# Designing a nanobody against a DksA/TraR zinc finger protein

The target was a zinc finger DksA/TraR C4-type domain-containing protein from Comamonadaceae.

Target sequence: MTHPAPQDSQRWQAIKAKLLQRQEELEREISAARAEIEQDAQNSPEEPGDAAQRLEAKEVRQAELARDQAEHASIGRALARIDAGEYGQCAQCGQSISEQRLLARPESTLCINCKQEAEEHAH

Starting nanobody: EVQLVESGGGTVQPGGSLRLSCEVSGTTLSIEYMGWDRQAPGKQRELVATIWSDGTKVYADSVKGRFAISRDKDKNTVYLEMNNLKPEDTAVYYCDVLTYDSASDRLSDSWGQGTQVTVSS

In silico complex, binder last:
């Protein structure tokens, strides 16, 4: 007599759930950041002393939005690979991605070597 | 070897509450998450809640707002407070833990034997 065994690879289910929750958080943050940028575009300052402060604040908001958008895109790719049964394999070289890297960066689709090569060849 | 001891299951009426506990022992490795899965008769095992070492808590949609996960790091114990229980919450609940061994760069899953939760009128 045997009992049904618990699923052996629960970590991928847990990682998928964490990614989906982060995706929802990012979607809310991206929507809020876009709304702030639109509001600021409608309220141009007339005072010269405030212009430098507002430019610096705008640059910070735009940088934060860009980081959120990049993370959101990485999560989308990782979720697609989970759905395709390909998660844990490097999308470029096919080798296993280290388990520490997947723990620290669950949105990763490249091993550390291929990620470094991609960054060196960007632009 | 990793040992997981679940407790706190039982039978309650709809709308009732239970608190599950799971104590993890037999390891000195880093615990990266602790959590709970469940399996109802004739259904596949499903994730219920996890608490990760970075403090992130993740819940299945079916339990959000009703269940709360927490961890006592000093005792390597995870808790699941289950409120407003429904008949569809009837299942065997399994404690789950992920450990990381930096010497081998290896993650390992471990789970307990489970504790029965029955919600019936």
């Amino acid at each position: 007599m045997t009992h049904p065994a618990p699923q052996d690879s629960q970590r991928w289910q847990a990682i998928k759930a964490k990614l989906l929750q982060r995706q929802e958080e990012l979607e809310r943050e991206i929507s809020a950041a876009r709304a702030e940028i639109e509001q600021d575009a409608q309220n141009s300052p007339e005072e010269p002393g405030d212009a430098a402060q507002r430019l610096e604040a705008k640059e910070v908001r735009q940088a934060e939005l860009a980081r959120d958008q990049a993370e959101h895109a990485s999560i989308g790719r990782a979720l697609a690979r989970i759905d395709a049964g390909e998660y844990g394999q490097c999308a470029q070289c096919g080798q296993s991605i280290s388990e520490q890297r997947l723990l620290a960066r669950p949105e990763s689709t490249l091993c550390i070597n291929c990620k470094q090569e991609a960054e060196e060849h960007a632009h | 070897e990793v040992q997981l001891v679940e407790s706190g299951g039982g039978t309650v009426q709809p709308g009732g509450s239970l608190r599950l506990s799971c104590e993890v022992s037999g390891t000195t490795l880093s615990i990266e998450y602790m959590g709970w899965d469940r399996q109802a008769p004739g259904k596949q095992r499903e994730l219920v809640a996890t608490i990760w070492s970075d403090g992130t808590k993740v819940y299945a949609d079916s339990v959000k707002g009703r269940f709360a996960i927490s961890r006592d790091k000093d005792k390597n114990t995870v808790y699941l407070e289950m409120n407003n229980l429904k008949p569809e919450d009837t299942a065997v609940y399994y404690c789950d833990v992920l450990t990381y061994d930096s010497a081998s760069d290896r993650l390992s899953d471990s789970w307990g034997q489970g504790t029965q939760v029955t919600v019936s009128s």

All structures and binding outcomes here were computed rather than measured. Numbering runs sequentially along each chain, without an antibody scheme.

The starting binder sat across two helical patches. Its CDR2 loop met the first: W52 rested against target A14, I15 and K18, and binder D54 formed a salt bridge with that lysine. Its CDR3 loop brought Y100, D105 and L107 to the second, around target E99 and Q100. Each variant made swaps in the reference, the best binder so far.

## 1. Positions 32 and 96

Swapping E to P at position 32 and D to Y at position 96 was expected to reduce affinity sharply. In CDR1, E32 had leaned on target L103, while binder D96 had no steady partner. The variant could not be placed reliably. Proline may have distorted the loop, or tyrosine crowded its neighbours.

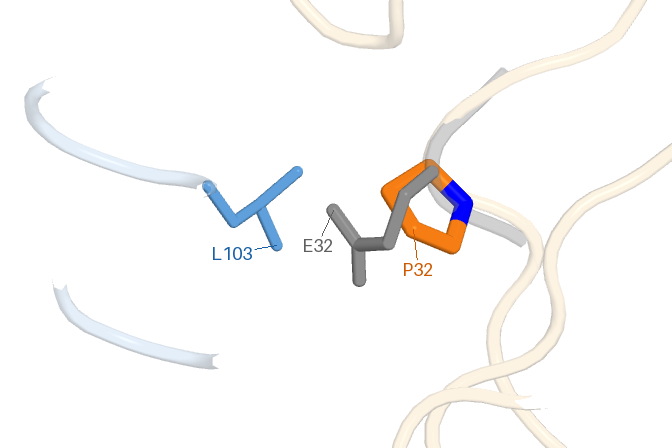
E to P at position 32, overlaid on the earlier pose, with the old side chain gray, the new one orange and target L103 blue. Here and below, any dashes link polar atoms that lie close in one sampled model; the discussion ignores those that don't recur across predictions.

## 2. Position 107

L to I at position 107 was expected to enhance affinity. Isoleucine kept leucine's packing and backbone hydrogen bond with target E99 and also reached W12 and L103, suggesting that its branching suited this hydrophobic surface. Elsewhere, binder K64 gained a salt bridge with target E24, although binder D61 brought a like charge close. This became the reference.

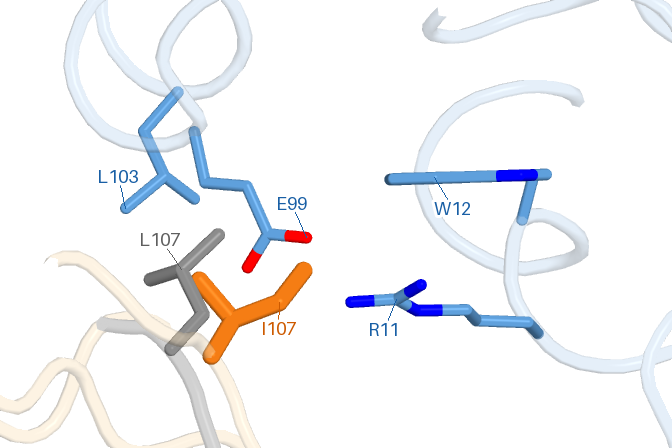
L to I at position 107, with target R11, W12, E99 and L103.

## 3. Positions 106 and 109

Together, R to H at position 106 and D to Y at position 109 were expected to reduce affinity greatly. The old residues had only grazed target E99 and R11, respectively. No dependable pose emerged, which such light contacts did not explain.

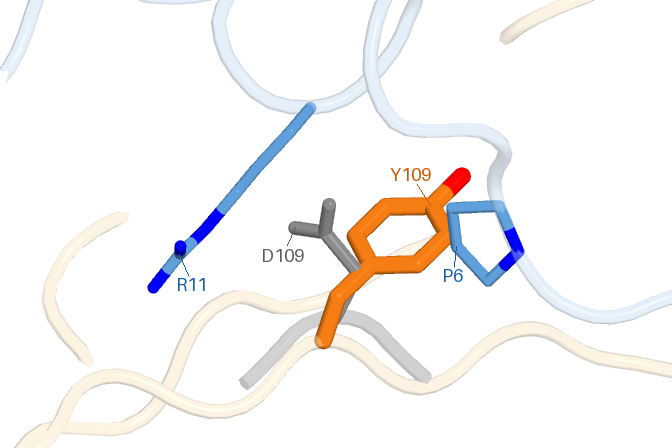
D to Y at position 109, overlaid on the earlier pose near target P6 and R11.

## 4. Position 59

With Y to W at position 59, affinity was expected to stay about the same. A glancing contact with target Q21 became a backbone hydrogen bond. However, binder L47 left target A14, and binder D105 traded its hydrogen bond to target S98 for packing, perhaps offsetting the gain. The reference stood.

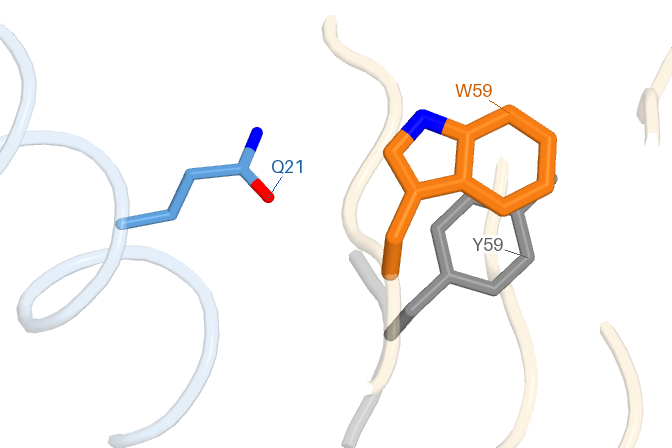
Y to W at position 59, beside target Q21.

## 5. Position 100

Y to K at position 100 was expected to reduce affinity severely. The tyrosine had lain against target Q100 and L103, and the variant had no reliable placement. A flexible, charged lysine probably could not replace the ring's broad packing surface.

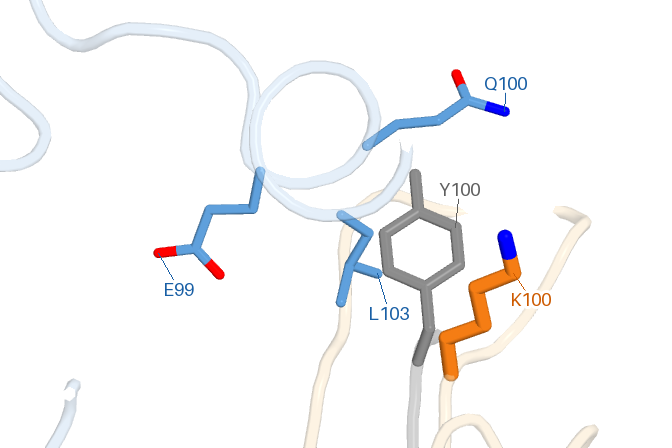
Y to K at position 100, overlaid on the earlier pose near target E99, Q100 and L103.

## 6. Positions 33 and 106

Pairing Y to V at position 33 with R to H at position 106 was expected to enhance affinity. Valine gave up tyrosine's contact with target A14, while histidine brushed target R11 as well as E99. Binder Y59 gained a backbone hydrogen bond to target Q21, binder D105 settled against target S98 and E99, and binder I107 lost target W12. The benefit may therefore have been indirect, and neither swap could be credited alone. Both entered the reference.

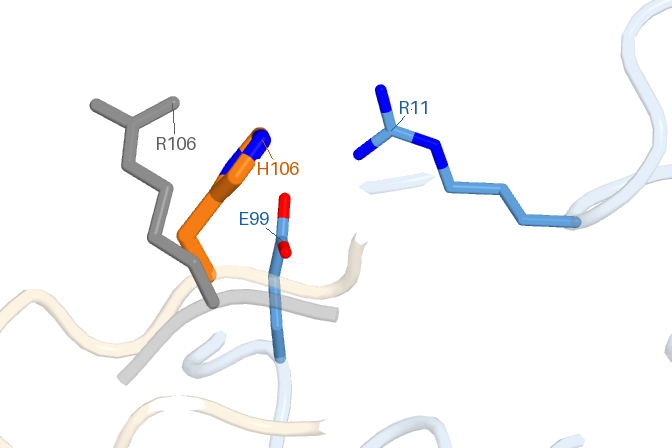
R to H at position 106, with target R11 and E99.

## 7. Positions 107 and 110

I to L at position 107, with S to D at position 110, was expected to leave affinity essentially unchanged. Leucine retained target E99 and L103 and exchanged R11 for W12. Neither residue at binder position 110 made steady contact. Isoleucine's earlier advantage may have depended on context, or been masked by the second swap. Neither swap was kept.

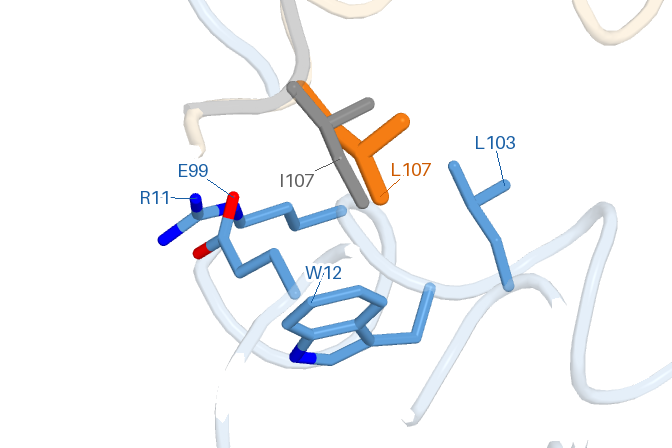
I to L at position 107, with target R11, W12, E99 and L103.

## 8. Position 105

A large reduction in affinity was expected from D to R at position 105. Aspartate had nestled against target S98 and E99 and hydrogen-bonded to the backbone of E99 and Q100. A short carboxylate suits the exposed backbone NH groups at the start of a helix. Arginine presumably could not fill that role, and the pose became uncertain.

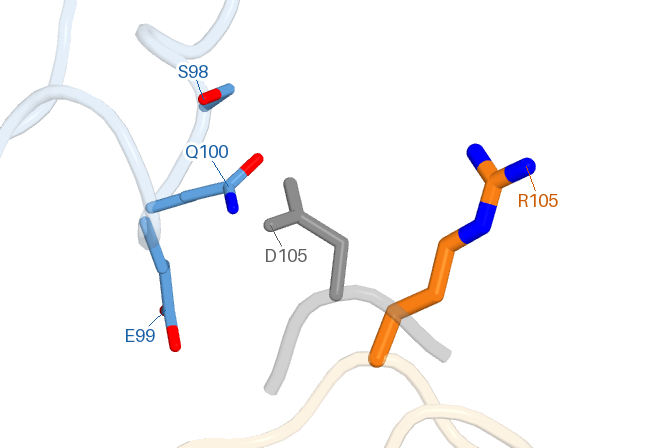
D to R at position 105, overlaid on the earlier pose near target S98, E99 and Q100.

## 9. Positions 59 and 105

Y to L at position 59 plus D to Y at position 105 was expected to reduce affinity steeply. Binder Y59 had made a backbone bond to target Q21, and binder D105 had gripped the backbone of target E99 and Q100. No trustworthy pose remained. Losing the carboxylate was a plausible cause, though leucine may have contributed.

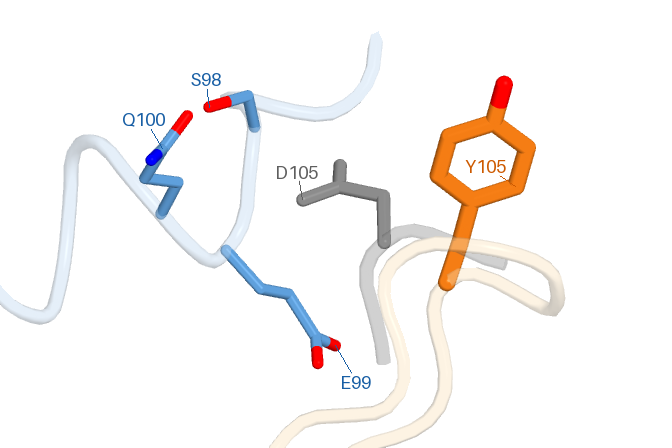
D to Y at position 105, overlaid on the earlier pose near target S98, E99 and Q100.

## 10. Positions 56 and 110

Combining T to I at position 56 with S to K at position 110 was expected to reduce affinity. Threonine had touched only target K18, whereas isoleucine also reached Q21, R22 and E25. Binder position 110 still had no steady partner. The nanobody sat differently, so the extra contacts may have come at the expense of the overall fit.

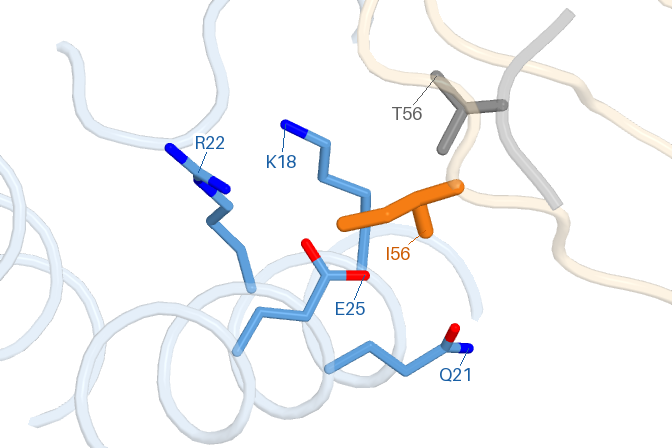
T to I at position 56, with target K18, Q21, R22 and E25.

## 11. Positions 59 and 109

Y to W at position 59 and D to Y at position 109 were jointly expected to enhance affinity, and both joined the reference. Tryptophan preserved the backbone bond to target Q21. Where aspartate had met only target Q10, tyrosine spread across P6, Q10 and R11. That broader packing was a likely contributor, but it was not tested alone. The same tyrosine had appeared in unsuccessful variant 3, so its value apparently depended on the surrounding sequence.

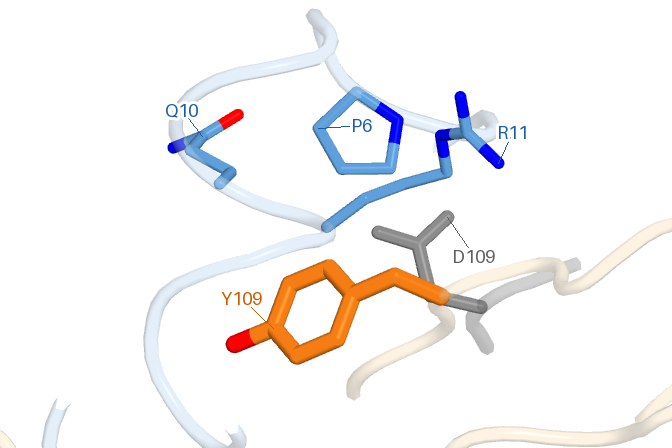
D to Y at position 109, with target P6, Q10 and R11.

## 12. Position 105

D to W at position 105 was expected to reduce affinity drastically. Aspartate had hydrogen-bonded to target S98 and the backbone of E99 and Q100. The variant found no convincing pose, probably because a bulky indole could not accept those bonds.

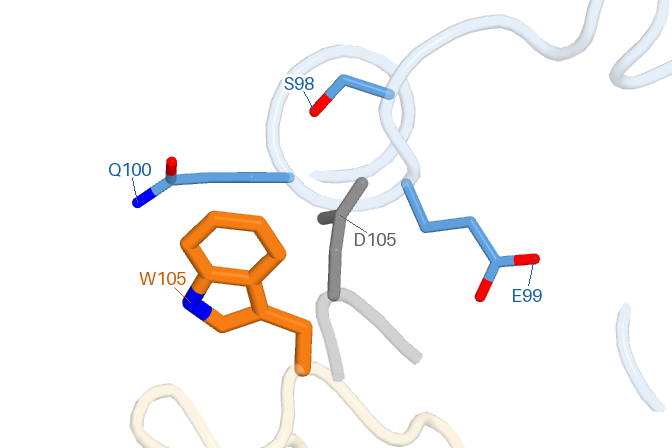
D to W at position 105, overlaid on the earlier pose near target S98, E99 and Q100.

## 13. Positions 52 and 59

For W to Y at position 52 with W to T at position 59, greatly reduced affinity was expected. Tyrosine hydrogen-bonded to the backbone of target A14 and K18 but lost tryptophan's packing on I15, and threonine only skimmed target Q21. The pose shifted, parting binder V58 from target K18 and breaking binder K64's salt bridge. The new polar bonds apparently did not repay these losses.

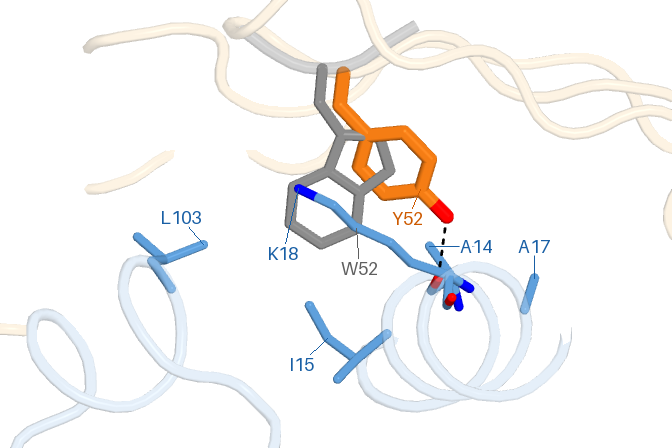
W to Y at position 52, with target A14, I15, A17, K18 and L103.

## 14. Positions 52 and 105

W to Y at position 52, alongside D to K at position 105, was expected to reduce affinity heavily. The swaps removed both the indole against target A14, I15 and K18 and the carboxylate at target S98 to Q100. With both patches altered and no reliable pose, their effects could not be separated.

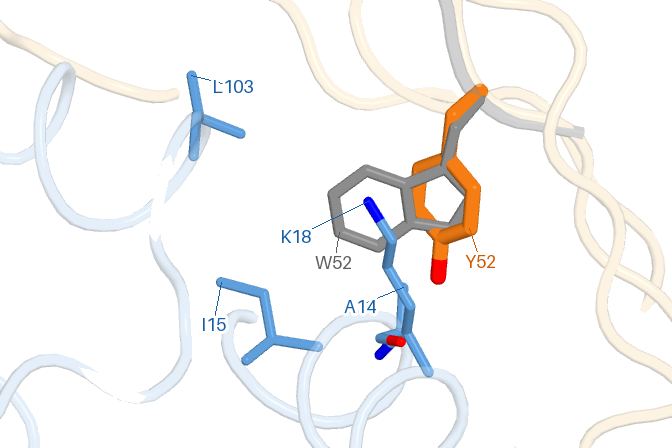
W to Y at position 52, overlaid on the earlier pose near target A14, I15, K18 and L103.

## 15. Position 109

Y to R at position 109 was expected to reduce affinity by a wide margin. Tyrosine's packing on target P6, Q10 and R11 disappeared. In a different pose, arginine formed a salt bridge with target E99 but lay near the positive R11. Lost packing and repulsion probably outweighed the bridge.

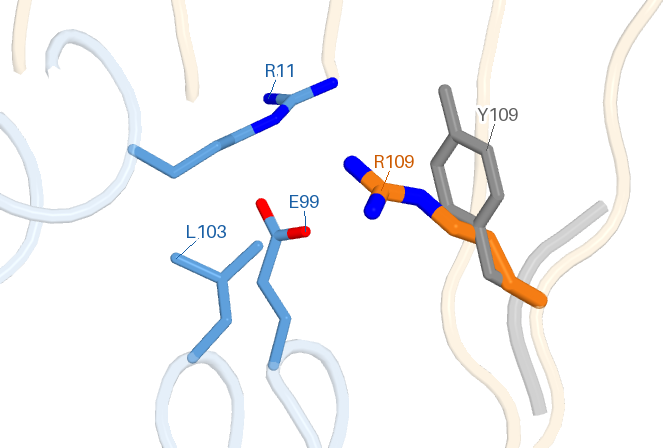
Y to R at position 109, with the old binder overlaid on the new pose near target R11, E99 and L103.

## What this target wants

Variant 11 was the best overall, with far better predicted affinity than the start and a confidently modelled interface. It carried V33, W59, H106, I107 and Y109.

Final nanobody: EVQLVESGGGTVQPGGSLRLSCEVSGTTLSIEVMGWDRQAPGKQRELVATIWSDGTKVWADSVKGRFAISRDKDKNTVYLEMNNLKPEDTAVYYCDVLTYDSASDHISYSWGQGTQVTVSS

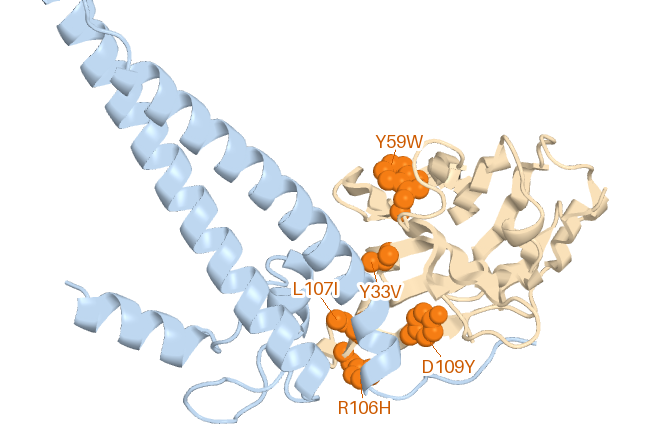
The final complex, with the target pale blue, the binder pale orange and side chains changed from the start as orange spheres.

In the binder's CDR3, the predictions favored aspartate at 105 for the target backbone at E99 and Q100, tyrosine at 100 and a branched hydrophobic residue at 107 against target L103, and, in the final context, tyrosine at 109 over target P6, Q10 and R11. In CDR2, they favored keeping W52 on the target's A14 to K18 stretch, although it was never swapped alone. Binder D54 and K64 supplied salt bridges but were never varied.

The predictions disfavored bulky or positive replacements at binder position 105, lysine at 100, arginine at 109, and new local contacts that came with a displaced pose.